The target is an arylsulfate sulfotransferase from the Rhizobium/Agrobacterium group, possibly just one domain of it: MIRKRSITLHGHRTSFSVEDPFLDELKTIARKRGLSFAALIAEIDESRPLDSNLSSALRLFVLREFKQAVEEAEEKVLERPAEANVQRNPVS

The starting design is a 93-residue minibinder: SNAEALRLAKAQKEELKKTGAKSEDQVFIALLDFMIEKIEALDERGLDPNSPKAKEIYKALAKAFAKFAKITGGDKTKTAKELLKVLREIANQ

Predicted complex (target, then binder):
């Protein structure tokens, strides 16, 4: 379900609408980076292209984060042994 | 198998193209293109799809696909359900 939100960023009121799965992932990303949700949204808003609205920029940011996560997993497992697999490696 | 995952990802992409391009559909198509590229790269590197290394990559792909399919309503289609099932099976085998 899509949810409309309004937030004040550096004295500028901004609104956006994203689907619940994108919102949940944005909250997760903010937590991983040690940022508040508002701080993450502000960074994305500040870096977005001028012809792009915030809702689109948020969706593209989540896509880019997923691509990065896959690429990081790929690098780890293709260039070196899987981390922490010793405790789970022999599953019987 | 990788081949079944590739077939289903390509089929899902074609289904989305036929229904027109909403902005969330375009993001989903971009994810599918990325997934196809990564699965093909695993074949080119000769990485066993049943290895723990490949399973971690497939786990990340399945997570991303599941979230984006819900946005488009695509998680209700036969193709999307089969693709997610195959990705999870590879990730957990």
């Amino acid at each position: 379900m899509i949810r409309k939100r309004s937030i004040t960023l550096h004295g500028h009121r901004t609104s956006f609408s994203v689907e619940d799965p994108f919102l949940d992932e944005l909250k997760t990303i903010a937590r991983k980076r040690g940022l508040s949700f508002a701080a993450l949204i502000a960074e994305i808003d500040e870096s977005r292209p001028l012809d792009s609205n915030l809702s689109s920029a948020l969706r593209l940011f989540v896509l880019r984060e997923f691509k990065q996560a896959v690429e990081e997993a790929e690098e780890k497992v293709l260039e070196r042994p899987a981390e922490a697999n010793v405790q789970r490696n022999p599953v019987s | 198998s990788n081949a079944e995952a590739l077939r289903l990802a390509k089929a899902q992409k074609e289904e989305l193209k036929k229904t027109g391009a909403k902005s969330e559909d375009q993001v989903f198509i971009a994810l599918l293109d990325f997934m196809i590229e990564k699965i093909e790269a695993l074949d080119e590197r000769g990485l066993d799809p049943n290895s723990p290394k490949a399973k971690e990559i497939y786990k990340a792909l399945a997570k991303a696909f599941a979230k984006f399919a819900k946005i488009t309503g695509g998680d209700k289609t036969k193709t999307a359900k089969e693709l997610l099932k195959v990705l999870r099976e590879i990730a957990n085998q």

The site is mostly helical. A nonpolar strip runs along the target from P21 and F22 through V62, L63, F66 and V70 to V77 and L78, bordered by charged residues such as E19, E25, R59, E71 and E74. The binder faces it with its second and third helices.

Every structure and binding verdict here comes from computation, and none from measurement. Each variant edits the current lead, the best binder so far, beginning with the starting design.

## Variant 1: K38N

Q: Which word fits the predicted binding of the K38N variant: stronger or weaker?

A: Weaker. K38, on binder helix 2, forms a salt bridge with target E74. With asparagine there, the model cannot place the binder reliably. The shorter, neutral side chain probably cannot replace that charge pairing, and K38 stays.

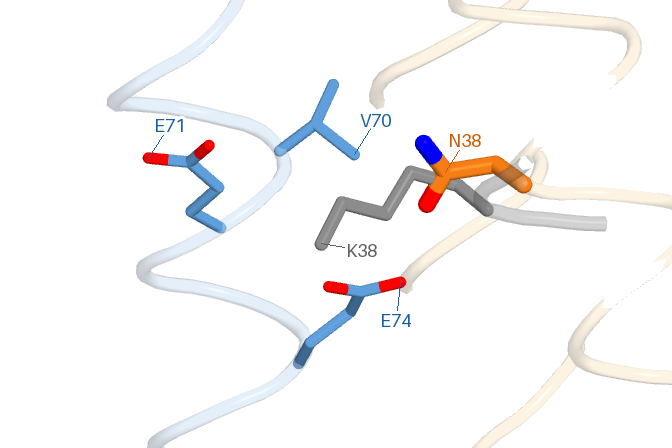
K38N near target V70, E71 and E74, with the old side chain gray, the new one orange and target residues blue. In every panel, a dashed line is a polar contact in that particular model; the text follows the consensus of the predictions, so the two can differ.

## Variant 2: F34V

Q: Claim: the F34V variant is a better binder than the current lead. Agree or disagree?

A: Disagree; it is predicted to bind worse. The ring of F34, on binder helix 2, lies against target K67, V70 and E71. Valine is likely too small to span them, though the modelled complex is too uncertain to show its contacts.

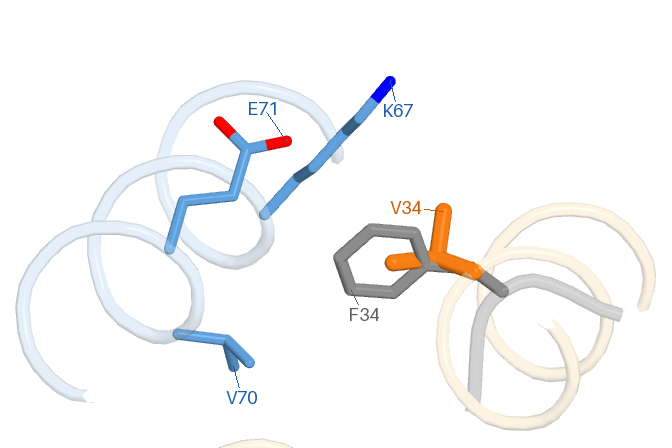
F34V beside target K67, V70 and E71.

## Variant 3: F68T

Q: Is F68T bad news for binding?

A: No, the prediction is good news, and this becomes the current lead. On binder helix 3, F68 touches target F22, V62, L63 and F66, while threonine reaches only F66. Binder K67 also loses its salt bridge to target E25, and binder I71 leaves target E19. These losses do not explain the gain.

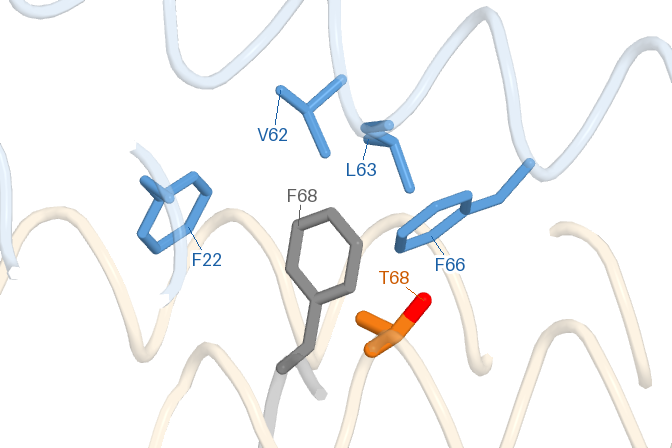
F68T among target F22, V62, L63 and F66.

## Variant 4: S23N and V27L

Q: Do S23N and V27L together improve binding?

A: No, they are roughly neutral in the model, and neither is kept. On binder helix 2, S23 rests against target R59, whereas N23 finds no lasting partner. V27 meets target L63, and the longer leucine adds F22 and R59. A loss and a gain may be cancelling.

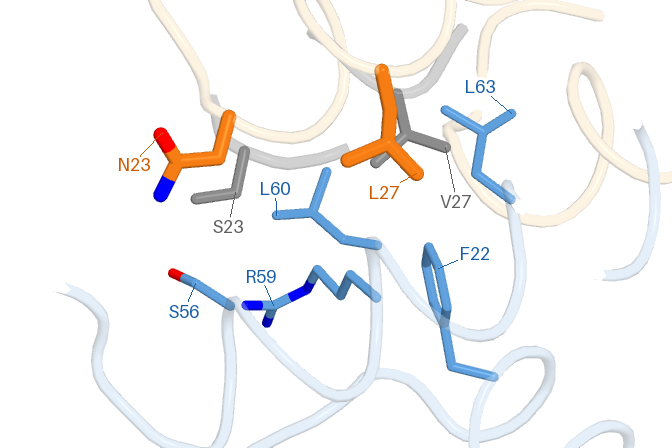
S23N and V27L with target F22, S56, R59, L60 and L63.

## Variant 5: E56R

Q: Can you say whether E56R raises binding?

A: It doesn't; predicted binding falls. E56, on binder helix 3, leans on target V77. Arginine instead lies against target K76, where the positive charges plausibly repel. Binder I57 also loses target V77 and L78, and a new salt bridge from binder R45 to target E74 apparently cannot compensate.

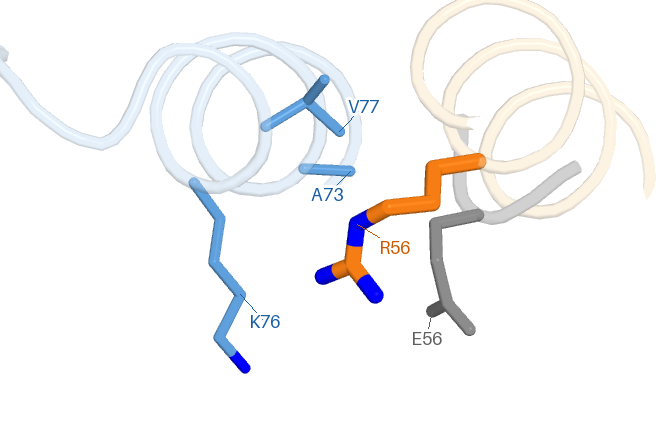
E56R near target A73, K76 and V77.

## Variant 6: R45A and L61F

Q: With R45A and L61F, is binding stronger or weaker?

A: Weaker, by prediction. R45, on binder helix 2, only grazes target L78, and alanine makes no consistent contact. On helix 3, position 61 meets target V70 as either leucine or phenylalanine, while binder I57 loses target L78. Either edit could be responsible.

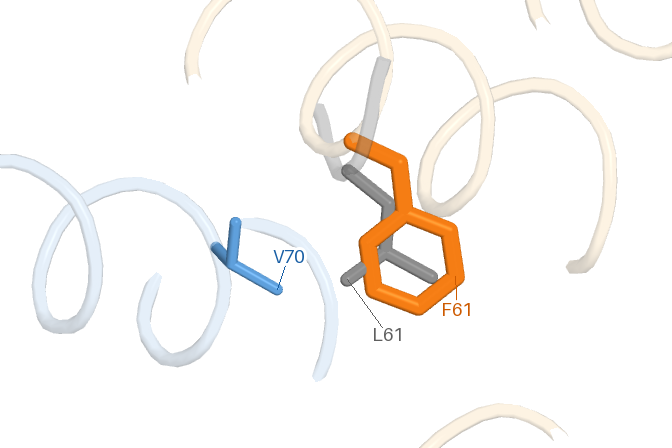
L61F beside target V70.

## Variant 7: R45M and L61M

Q: Claim: R45M with L61M beats the current lead. Agree or disagree?

A: Disagree; computed binding is about equal, so the lead stands. Binder M45 settles against target L78, which arginine only brushes, and M61 keeps leucine's contact with target V70. Flexible, nonpolar methionines seem to fit without adding much.

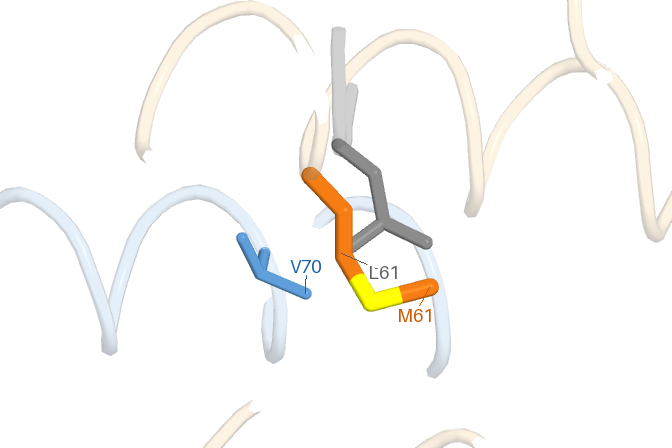
L61M beside target V70.

## Variant 8: L31F

Q: Does L31F spell bad news for binding?

A: No, predicted binding improves, and the edit joins F68T in the current lead. Both side chains reach from binder helix 2 to target L63, and binder E24 now also rests on target E19. The broader ring may cover the nonpolar L63 more fully.

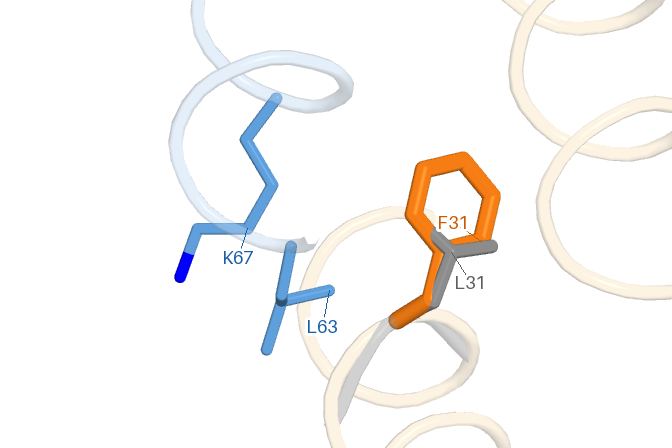
L31F near target L63 and K67.

## Variant 9: V27L and T68F

Q: Do V27L and T68F improve binding to the target?

A: Yes, in the model, and both are carried forward. Binder V27 now touches target F22 and L63, and leucine adds R59. Binder T68 only skims target F66, whereas the restored phenylalanine nestles among F22, V62, L63 and F66. Elsewhere, binder I71 gains target E25 and binder S23 loses target R59.

Fuller nonpolar packing may explain the gain, but neither edit can claim it alone. Removing F68 helps in variant 3, so its value may depend on its neighbours, now L27 and F31.

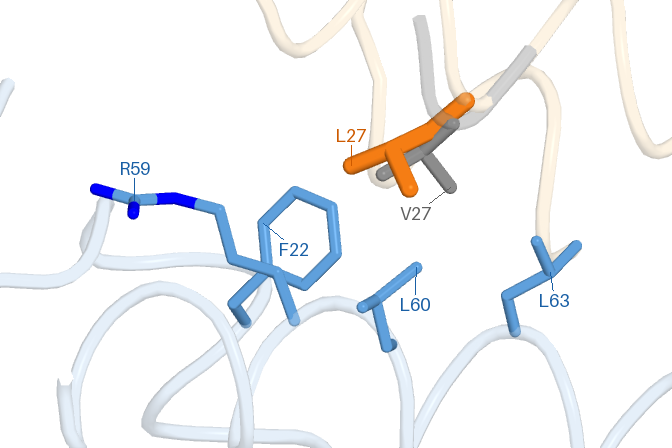
V27L with target F22, R59, L60 and L63.

## Variant 10: E24V

Q: Would you say E24V raises binding?

A: It doesn't; predicted binding is flat, and E24 stays. This glutamate on binder helix 2 sits against target E19, which is also negative. Valine keeps the contact, removes the charge and adds target F22, so the repulsion seems to cost little.

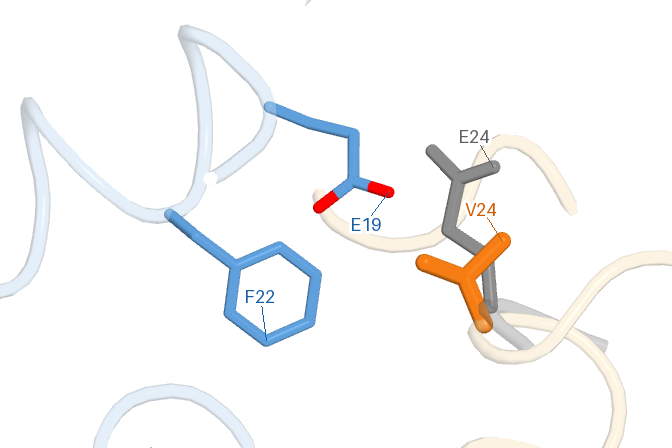
E24V beside target E19 and F22.

## Variant 11: K67Q

Q: Stronger or weaker: what does K67Q do to binding?

A: Neither; the prediction is about equal, and the lead is unchanged. K67, on binder helix 3, lies on target F66 near the positive target K32. Glutamine keeps the F66 contact without the charge, suggesting that this repulsion is also minor.

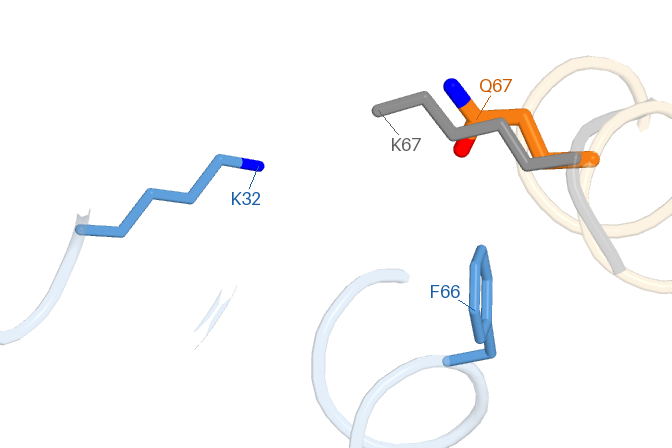
K67Q near target K32 and F66.

## Variant 12: E24F

Q: Claim: E24F makes a better binder than the current lead. Agree or disagree?

A: Disagree; it is predicted to bind far worse. Phenylalanine keeps glutamate's contact with target E19 and adds F22. Valine has the same partners without the penalty, so contacts alone don't explain it. The ring may be too bulky here.

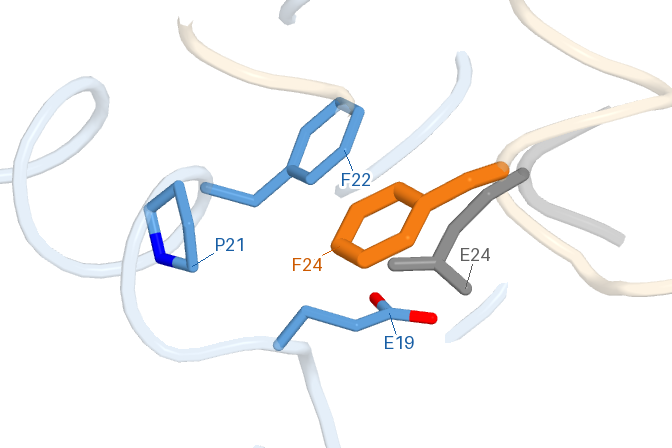
E24F with target E19, P21 and F22.

## Variant 13: E24Y

Q: May I ask whether E24Y is bad news for binding?

A: Yes, predicted binding drops steeply. Tyrosine removes glutamate's charge and still touches target E19, but gains no new partner. With valine tolerated and both rings costly, this binder position appears unsuited to large aromatics.

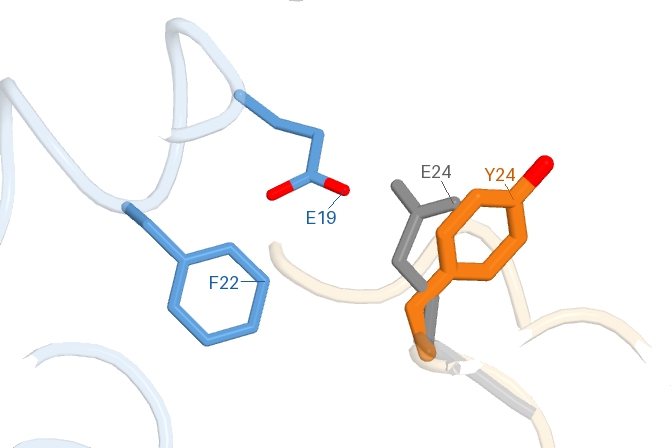
E24Y beside target E19 and F22.

## Variant 14: F68E and I71F

Q: Does pairing F68E with I71F improve binding?

A: No, it makes computed binding far worse. Binder F68 sits among target F22, V62, L63 and F66, while glutamate scarcely reaches L63 and F66. On the same helix, I71 meets target P21, F22, E25 and F66, and phenylalanine adds V62. Binder E24 also loses its packing against target E19. A charge in a nonpolar patch is a likely cause, though the two edits cannot be separated.

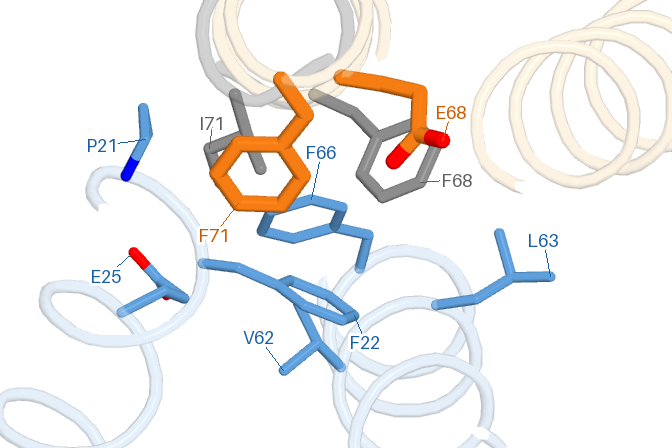
F68E and I71F with target P21, F22, E25, V62, L63 and F66.

## Variant 15: K53A

Q: Can you tell whether K53A raises binding?

A: It doesn't; modelled binding is level, and K53 stays. On binder helix 3, alanine touches target V77 as lysine does, so the long charged side chain seems dispensable. Binder K38 loses a salt bridge to target E71 at no evident cost.

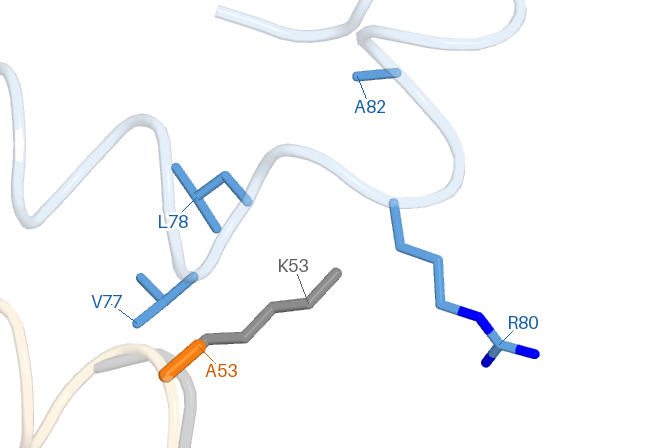
K53A near target V77, L78, R80 and A82.

## Variant 16: L61F

Q: Which describes binding with L61F alone: stronger or weaker?

A: Neither; it is predicted to be about equal, and L61 stays. Both side chains rest on target V70. This hints that R45A, or the combination, causes the loss in variant 6, although the lead has changed since then.

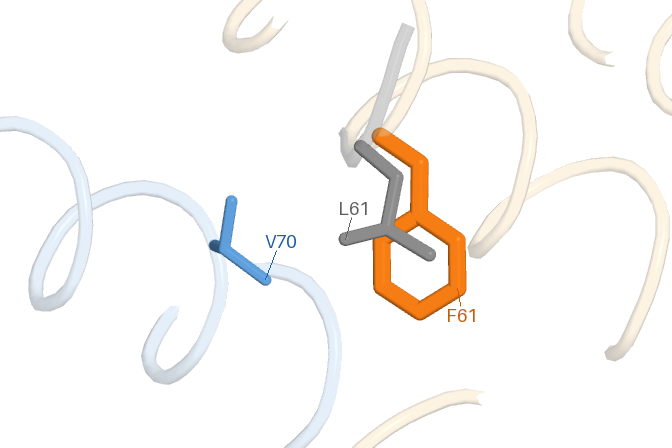
L61F against target V70.

## Variant 17: K67R

Q: Claim: the K67R variant binds better than the current lead. Agree or disagree?

A: Disagree; expected binding is about equal, and the edit is dropped. Arginine keeps the contact with target F66 and trades lysine's closeness to target K32 for a salt bridge with target E25. That pair may be too exposed to water to add much.

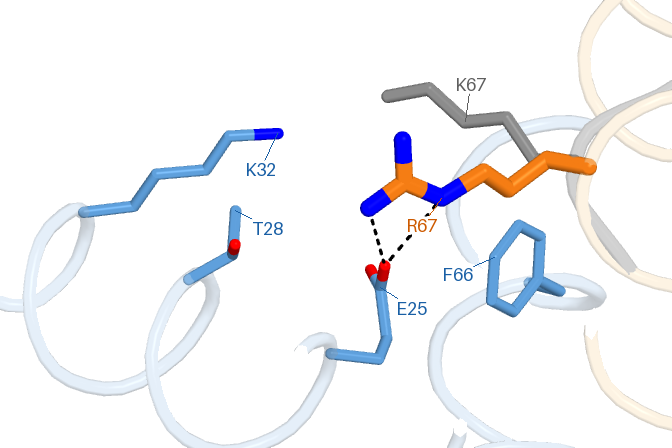
K67R with target E25, T28, K32 and F66.

## What this target wants

The best design overall is variant 9: SNAEALRLAKAQKEELKKTGAKSEDQLFIAFLDFMIEKIEALDERGLDPNSPKAKEIYKALAKAFAKFAKITGGDKTKTAKELLKVLREIANQ

It differs from the start by V27L and L31F, with position 68 back to phenylalanine. Its predicted binding is far better than the starting design's, and its interface is modelled with confidence.

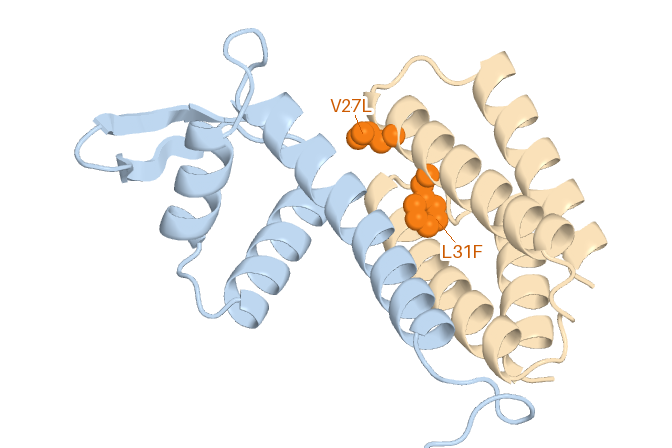
The whole final complex, with the target pale blue, the binder pale orange and the V27L and L31F side chains as orange spheres.

The predictions favor broad nonpolar cover of target F22, L63, F66 and V70. On binder helix 2, that means phenylalanine at 31 and 34, each supported by a single-edit variant. Leucine at 27 and phenylalanine at 68 help as a pair, although threonine wins at 68 in the starting context. Binder I71, L61 and I57 extend the cover, and position 61 tolerates other large nonpolar residues.

Among the binder's charges, the predictions favor keeping K38 opposite target E74, while the edits tried at 53 and 67 change little. They argue against shrinking binder F34, placing arginine at 56 near target K76, and combining R45A with L61F. The largest predicted penalties come from aromatic rings at binder position 24 and from F68E with I71F, which brings a charge to the target's nonpolar patch.